# Side-chain swaps in an antibody against a DUF1858 protein

The starting design is an antibody Fv set against a bacterial DUF1858 domain-containing protein. All structures and outcomes here are computed, and none has been tested by experiment.

Target: MKLPITGDTLIEDVVRAYPKSVSVFLEFGIRAIVCGDVIWGTIKDEAERVGADLEKLLEALNKLTEERQIPTI

Starting design: VH: EVKLVESGEGLVKPGGSLKLSCAASGFTFSDSWMSWVRQTPEKRLDWVAYILLNDNIKYYADTVKGRFTISRDNARNTLYLQMSSLKSEDTAMYYCTRMDVSSDEWALDVWGTGTTVTVSS VL: DIVMTQSQKFMSTSVGDRVSVTCKASQNIRSYLAWYQQKSGQSPKVVIYSASNRFSGVPDRFTGSGSGTDFTLTISNVQSEDLAEYFCHQDYGPQWTFGGGTKLEIK

Predicted starting complex, target first:
Amino acid sequence: MKLPITGDTLIEDVVRAYPKSVSVFLEFGIRAIVCGDVIWGTIKDEAERVGADLEKLLEALNKLTEERQIPTI
Amino acid sequence: EVKLVESGEGLVKPGGSLKLSCAASGFTFSDSWMSWVRQTPEKRLDWVAYILLNDNIKYYADTVKGRFTISRDNARNTLYLQMSSLKSEDTAMYYCTRMDVSSDEWALDVWGTGTTVTVSS
Amino acid sequence: DIVMTQSQKFMSTSVGDRVSVTCKASQNIRSYLAWYQQKSGQSPKVVIYSASNRFSGVPDRFTGSGSGTDFTLTISNVQSEDLAEYFCHQDYGPQWTFGGGTKLEIK
């Protein structure tokens, strides 16, 4: 997956690479997983659909790429 | 038992203010999006507002934007609706509702019993 | 706003019949639609989420179908306790909207 995460990045790709992104999407009103499946579409399109602040969403998502992911327990 | 209980019913004049509260119990409040939905005397359901997991991101119906403020206190498991500049068309039964976003059954799955707001001269 | 239209305000049926309640969205809402049942004197209760999935504890005689703009709630083998008003609801956009409701009467 290419970095940085942009509005053109697919939600599916972000969720697969950074599972903690599901919680970040949810904080911005995006249900990234519906009925057990990751939703289709770009971050920009979904942010527009739900009225989320794209710039702040991208900032929060890119912060995940700079952090060590929490190990599986 | 999952439970939502609204309070703050009142009779107010046009232009008045009223604050509704909703006490939540039996679930992890901070794992839910919360909403107010009202039912008019004609039985129409009108969504009023919803608030995401914390007190930062809020959405309002156009008919109440600028007049109503939704808020939540996750430490007290309480949802609020501050209403001001009330109009006769705001007369309704107000329901507190939840969407449990920790599961994939995403719907307004818990509703309170409702509290009545009457706006009349 | 996304307008949700339930063209039938009232429907009458008999115990054991099959009835279908329809809901039409003014634009494509994918499957971001739920069905609610409200019995007289009670708060609404969810029946169907994501257009076609029964909510936990809902009898399997209730089925939801459709996607995009045209949605249907079907009740097979209607029972007397199914006397209620049924509302569709979209949560696709930042503005949520309900349909006008369909009151089901059991003869």
């Amino acid at each position: 997956m290419k970095l940085p995460i942009t509005g053109d990045t697919l939600i599916e790709d972000v969720v697969r690479a950074y599972p903690k992104s599901v919680s970040v999407f949810l904080e911005f009103g995006i249900r990234a997983i519906v009925c057990g499946d990751v939703i289709w579409g770009t971050i920009k399109d979904e942010a527009e659909r739900v009225g989320a602040d794209l710039e702040k969403l991208l900032e929060a998502l890119n912060k995940l790429t700079e952090e060590r992911q929490i190990p599986t327990i | 038992e999952v439970k939502l209980v609204e309070s703050g019913e009142g009779l107010v004049k046009p232009g008045g203010s009223l604050k509704l509260s909703c006490a939540a119990s039996g679930f992890t409040f901070s794992d839910s999006w919360m909403s107010w939905v009202r039912q008019t005397p004609e039985k129409r359901l009108d969504w009023v507002a919803y608030i995401l997991l914390n007190d930062n991101i809020k959405y309002y119906a156009d008919t109440v934007k600028g007049r109503f403020t939704i808020s939540r206190d996750n430490a007290r498991n309480t949802l609020y609706l501050q209403m001001s500049s009330l109009k006769s068309e705001d007369t309704a039964m107000y329901y507190c509702t939840r969407m449990d976003v920790s599961s994939d059954e995403w719907a307004l799955d818990v509703w309170g019993t409702g509290t009545t707001v009457t706006v009349s001269s | 706003d996304i307008v949700m239209t339930q063209s039938q305000k009232f429907m009458s049926t008999s115990v054991g019949d099959r009835v279908s309640v329809t809901c039409k969205a003014s634009q494509n809402i994918r499957s971001y639609l739920a069905w609610y049942q409200q019995k007289s004197g009670q708060s609404p209760k969810v029946v169907i989420y994501s257009a076609s999935n029964r909510f936990s504890g809902v009898p399997d005689r209730f089925t939801g179908s459709g996607s995009g703009t045209d949605f249907t709630l079907t009740i097979s083998n209607v029972q007397s306790e199914d006397l209620a008003e049924y509302f569709c609801h979209q949560d696709y956009g930042p503005q949520w909207t309900f349909g006008g409701g369909t009151k089901l009467e059991i003869k």

Numbering runs sequentially along each chain. The heavy-chain loops cover target L26, F28, G29 and R31 and reach C35, while the light-chain loops meet target R31 and the helix bearing E46, R49 and V50. Each design is compared with the reference, the best so far, beginning with this one.

## Heavy-chain I57P + light-chain Y32W + light-chain Y92T

What happens when an isoleucine and two tyrosines change together? The design scores far below the reference and has no reliable pose. Heavy-chain I57 ordinarily rests on target F28, and both light-chain tyrosines pack and hydrogen-bond with target R49. Any of the swaps could be responsible.

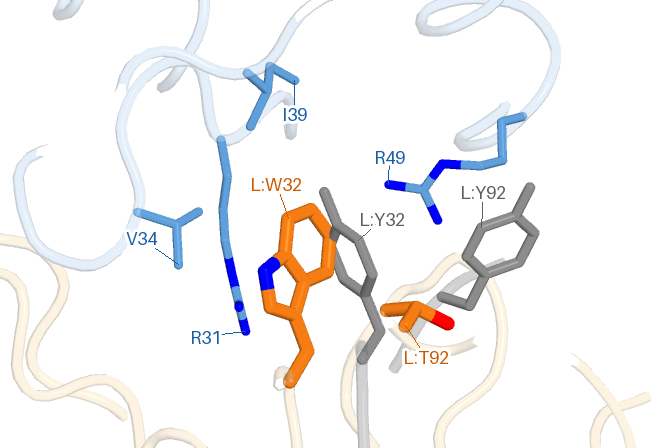
Light-chain Y32W + Y92T near target R31 and R49, with old side chains gray, new ones orange and target residues blue. Here and below, any dashes link polar atoms that lie close in one sampled model; a bond that most other predictions lack is treated as absent in the text.

## Heavy-chain I57Y + light-chain Y32K + light-chain Y49F

How does this trio fare? It comes out far behind, with its placement uncertain. Light-chain K32 would put a positive charge where tyrosine lies against target R31 and R49. Repulsion is plausible, but the other swaps, beside target F28 and C35, may contribute.

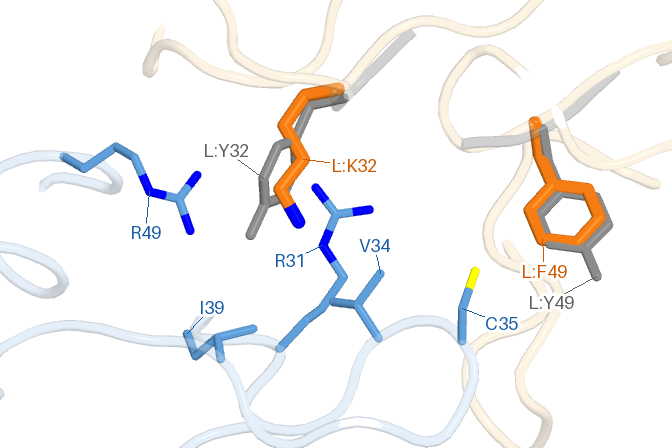
Light-chain Y32K + Y49F, laid onto the reference pose, near target R31, C35 and R49.

## Heavy-chain L52V + light-chain N53G + light-chain Y92S

What do three smaller side chains do? They score far below the reference, and the prediction settles on no convincing pose. Shortening heavy-chain L52 and light-chain Y92 may remove packing on target F28, G29 and R49, whereas light-chain N53 only grazes target C35.

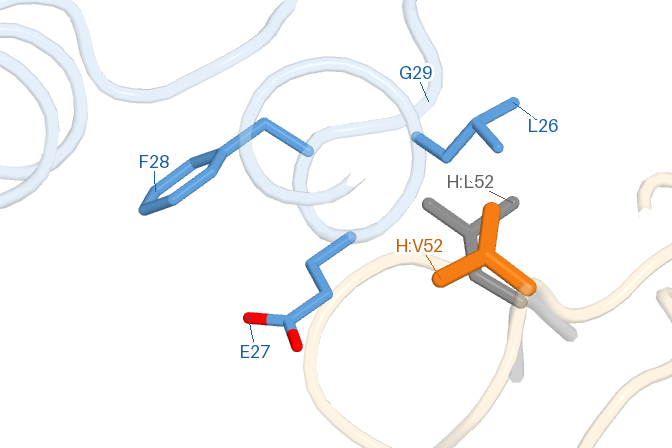
Heavy-chain L52V near target F28 and G29.

## Heavy-chain V101T

Does trading a methyl for a hydroxyl in CDR-H3 matter? The design comes out far ahead and becomes the reference. Threonine has valine's branched shape and still packs on target L26. The gains appear at heavy-chain D104, which now lies against target I33 and V34 and hydrogen-bonds to the C35 backbone. Threonine may favor a loop shape that fits this stretch better.

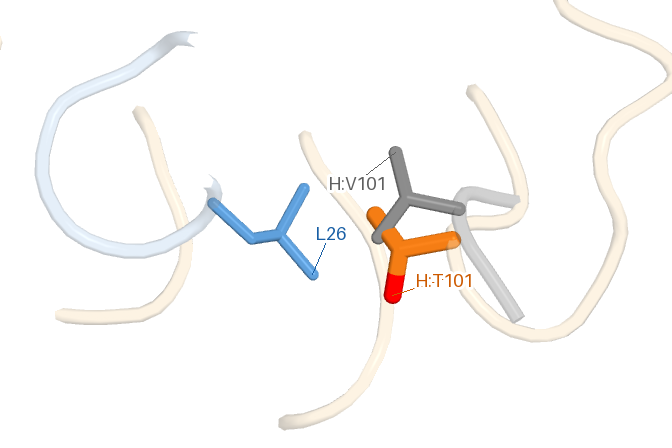
Heavy-chain V101T beside target L26.

## Heavy-chain D31K + W106P

What follows from a charge reversal and a proline? The pair scores above the reference and is carried forward. Heavy-chain position 31 makes no lasting contact either way. Heavy-chain P106 keeps tryptophan's packing on target R31 and V34 but gives up L26 and a hydrogen bond to the I33 backbone.

Heavy-chain W33 and Y59 gain hydrogen bonds to the backbone of target L26 and G51, respectively, while some contacts with target R31 and C35 disappear. Proline may stiffen CDR-H3 usefully, though the swaps are not separated here.

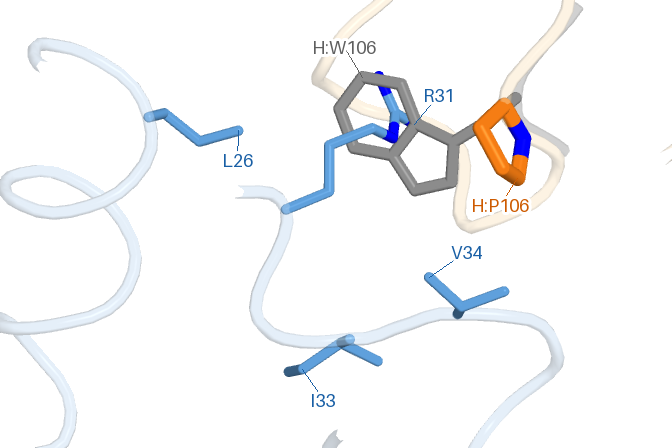
Heavy-chain W106P near target L26, R31, I33 and V34.

## Light-chain G93D

How does an acid do in CDR-L3? It comes out behind. Like glycine, aspartate only brushes target R49, forming no salt bridge. Heavy-chain W33 and Y59 lose their recently gained hydrogen bonds, and light-chain Y32 loses one to target E46. An unpaired charge may unsettle the fit.

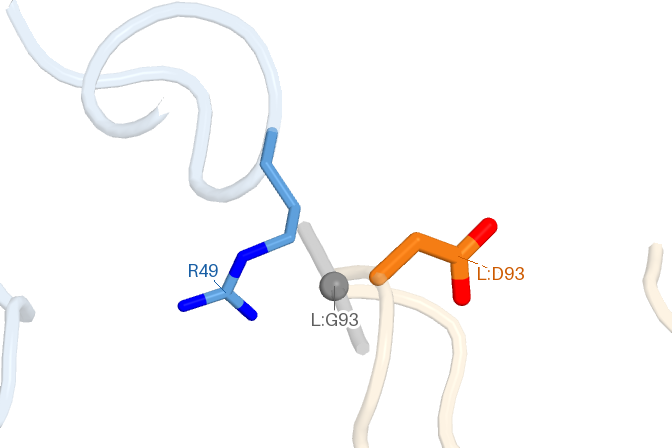
Light-chain G93D beside target R49.

## Heavy-chain L53W + M99E

What do a larger ring and a new acid bring? The design scores about level, so the reference stays. Heavy-chain W53 covers target L26 and E27 as leucine does. Heavy-chain E99 packs on target R31 and forms a salt bridge, where methionine hardly reaches it. Light-chain D91 gains a hydrogen bond to target R49, but lost bonds from light-chain Y32 to R49 and heavy-chain Y59 to target V50 may offset these gains.

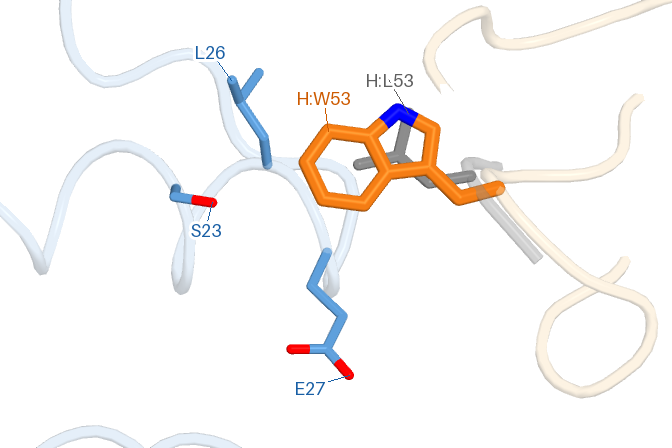
Heavy-chain L53W near target S23, L26 and E27.

## Heavy-chain L53W + M99E + light-chain Q95S

Does adding a serine to that pair change the result? This design also roughly ties, and is set aside. Heavy-chain W53 extends to target S23 and the E99 salt bridge forms again, but light-chain position 95 has no persistent target contact with either side chain.

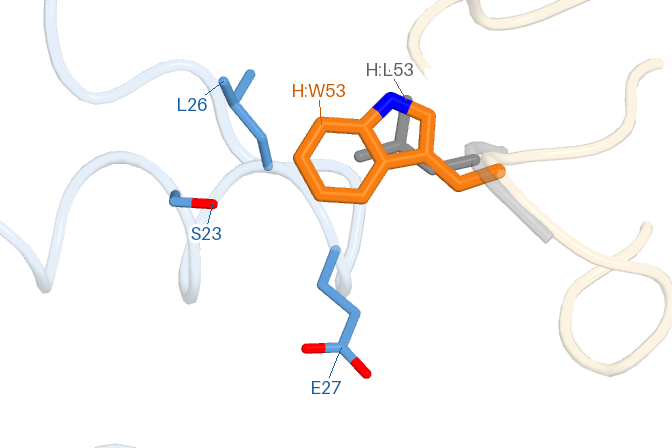
Heavy-chain L53W, from the design with light-chain Q95S, near target S23, L26 and E27.

## Heavy-chain L53W + M99E + light-chain G93T

And with a threonine as the third swap? The design comes out ahead, and all three swaps enter the reference. Heavy-chain W53 spans target S23, L26 and E27, and heavy-chain E99 pairs with target R31. Light-chain D91 gains a backbone hydrogen bond to target R49, while light-chain Y32 loses its bonds to target E46 and R49.

Since the heavy-chain pair alone ties, G93T appears to tip the balance. Threonine scarcely touches target R49, so contacts do not explain why; it may steady the loop without adding aspartate's charge.

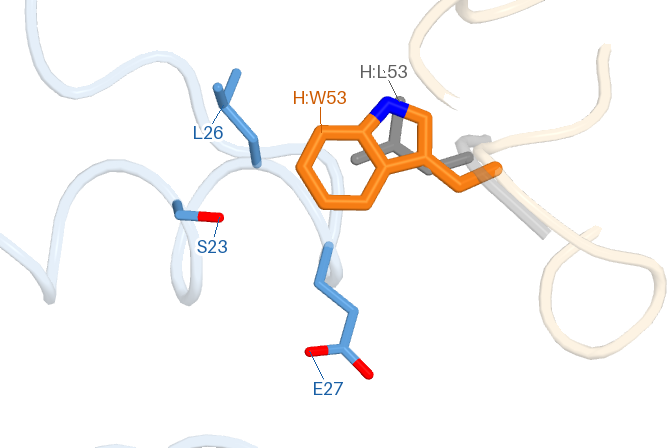
Heavy-chain L53W, from the design with light-chain G93T, near target S23, L26 and E27.

## Heavy-chain D100V + light-chain S50T + light-chain P94F

How do these three loop swaps fare? They score far below the reference, with no dependable pose. Heavy-chain D100 normally hydrogen-bonds to target R31 through its backbone, light-chain S50 skims target V34, and light-chain P94 sits on target V50. Valine and phenylalanine could reshape their loops, but no single cause can be singled out.

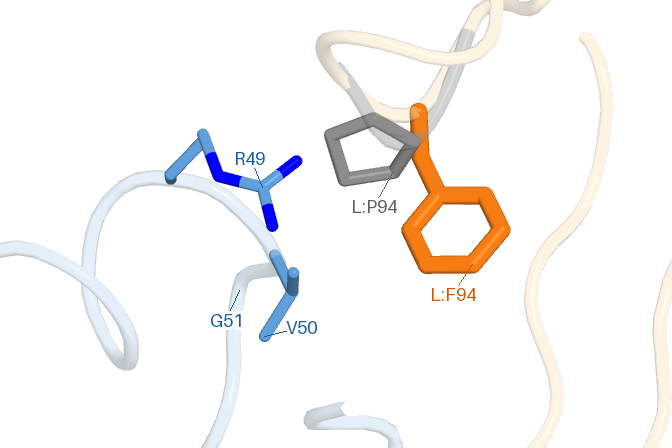
Light-chain P94F near target R49, V50 and G51.

## Heavy-chain Y59H

Can histidine stand in for tyrosine? It comes out about even, leaving the reference unchanged. Tyrosine's hydrogen bonds to the backbone of target V50 and G51 give way to packing on G51. Those bonds seem dispensable when another ring covers the spot.

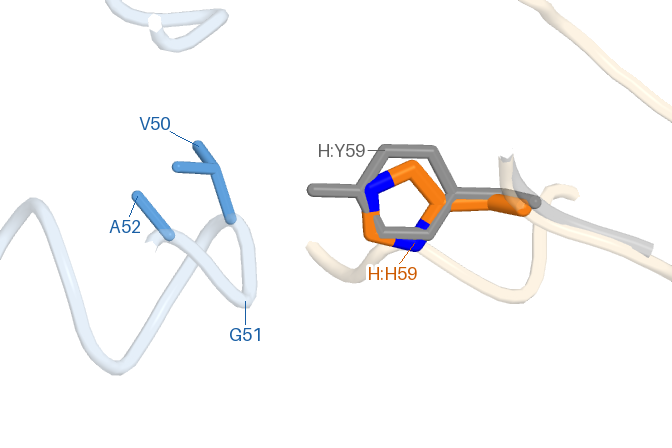
Heavy-chain Y59H near target V50, G51 and A52.

## Light-chain Y92F

Does this hydroxyl matter? The design scores about the same, and the reference keeps tyrosine. Phenylalanine preserves both the packing on target R49 and the hydrogen bond, which comes from the light-chain backbone and needs no hydroxyl.

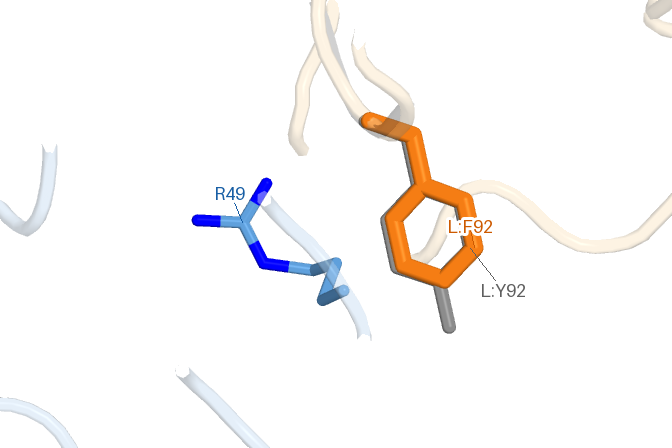
Light-chain Y92F beside target R49.

## Heavy-chain L52S + D104L

What if a leucine turns polar and an acid turns nonpolar? The design falls far behind in the prediction and cannot be placed with confidence. Serine offers less surface to target F28 and G29. Heavy-chain D104 lies along target I33 to C35 and hydrogen-bonds to the G36 backbone, which leucine's side chain cannot do. Either loss could matter.

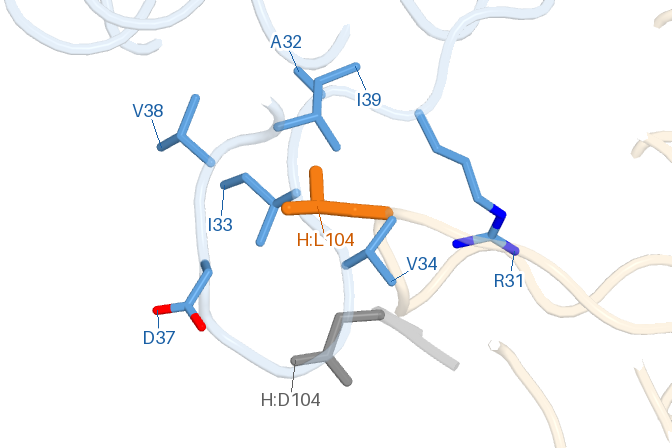
Heavy-chain D104L, laid onto the reference pose, near target I33, V34 and D37.

## Heavy-chain E99D + light-chain Y32S + light-chain P94I

What comes of a shorter acid and two light-chain swaps? The design scores far below the reference. Heavy-chain D99 keeps the salt bridge to target R31 but not the packing. Light-chain S32 and I94 only graze target R49 and V50, where tyrosine and proline sit snugly, and hydrogen bonds to both target residues are lost elsewhere. The light chain's hold on this helix appears to loosen.

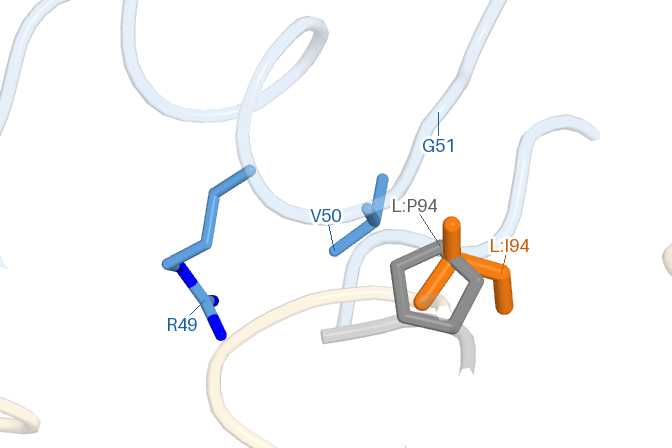
Light-chain P94I near target R49, V50 and G51.

## Heavy-chain E99D + light-chain R30N

How does the shorter acid do with a different partner? It finishes about level, and the reference stands. Heavy-chain D99 again pairs with target R31, which points to the light-chain swaps as the likelier cause of the previous drop. Light-chain N30 gives up arginine's salt bridge to target E46 but also removes a positive charge near target R49; these effects may cancel.

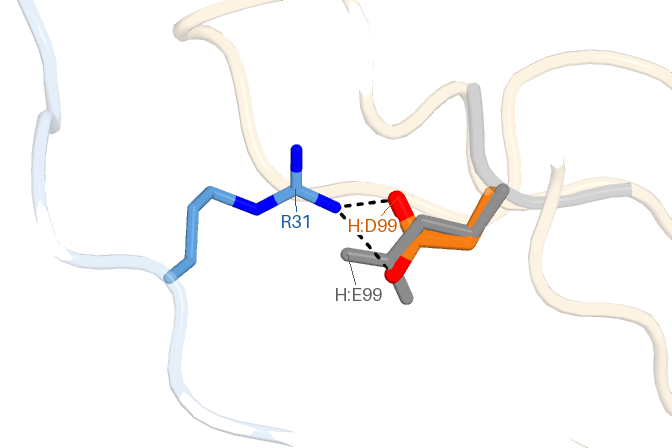
Heavy-chain E99D beside target R31.

## Heavy-chain P106L

Can leucine take proline's place? It comes out behind. Both pack on target R31 and V34, but heavy-chain Y59 loses its hydrogen bond to target G51, and light-chain Y32 replaces D91 in bonding to target R49. With local packing retained, proline's advantage probably lies in the loop shape it imposes.

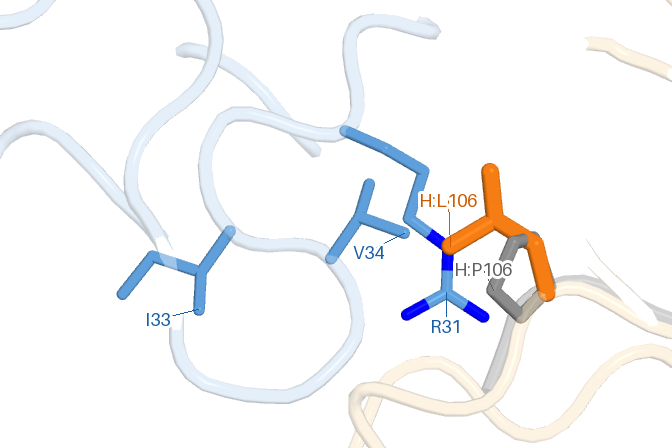
Heavy-chain P106L near target R31, I33 and V34.

## Heavy-chain W33D + D100G

What happens when tryptophan becomes an acid and an acid becomes glycine? The design scores far below the reference, with no trustworthy pose. Heavy-chain W33 covers target L26, G29 and R31 and donates a hydrogen bond to the L26 backbone, a role aspartate cannot fill. Glycine may also loosen CDR-H3 where its backbone meets target R31.

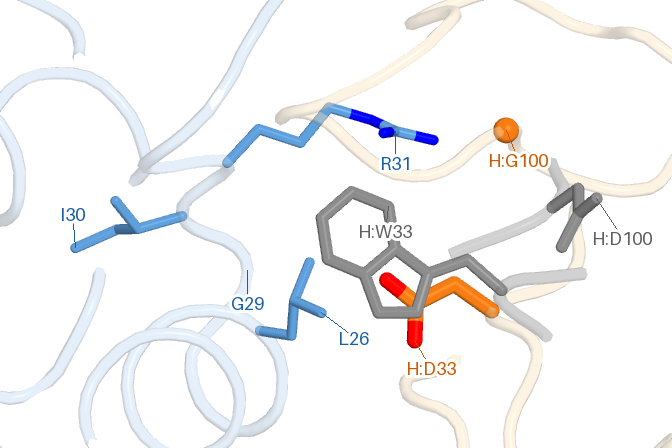
Heavy-chain W33D + D100G, laid onto the reference pose, near target L26, G29 and R31.

## The resulting design and what the target wants

The best design carries heavy-chain D31K + L53W + M99E + V101T + W106P and light-chain G93T. It scores far above the start, with a confidently predicted interface.

Final design: VH: EVKLVESGEGLVKPGGSLKLSCAASGFTFSKSWMSWVRQTPEKRLDWVAYILWNDNIKYYADTVKGRFTISRDNARNTLYLQMSSLKSEDTAMYYCTREDTSSDEPALDVWGTGTTVTVSS VL: DIVMTQSQKFMSTSVGDRVSVTCKASQNIRSYLAWYQQKSGQSPKVVIYSASNRFSGVPDRFTGSGSGTDFTLTISNVQSEDLAEYFCHQDYTPQWTFGGGTKLEIK

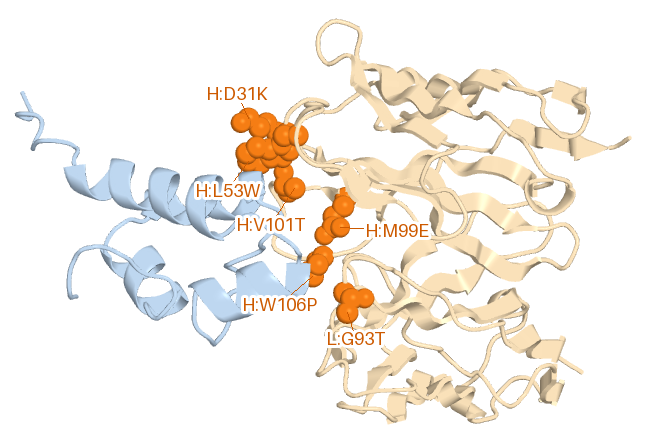
The whole final complex, with the target pale blue, the binder pale orange and side chains that differ from the start as orange spheres.

The predictions favor large nonpolar or aromatic side chains over target S23 and L26 to G29, supplied by heavy-chain W33, L52, W53 and I57. Around target R31 and I33 to G36, they favor a CDR-H3 with T101 and P106. The best design also keeps heavy-chain D100 and D104 there, plus an acid at 99, where either length appears to serve.

At target R49 and V50, the predictions favor rings at light-chain positions 32, 92 and 94, with neutral threonine at 93. Light-chain position 92 accepts tyrosine or phenylalanine, and heavy-chain position 59 accepts tyrosine or histidine.

They disfavor aspartate at light-chain 93 and leucine at heavy-chain 106. Shrinking heavy-chain W33 or L52, or replacing light-chain Y32 or P94, also looks risky, although that evidence comes only from combined swaps.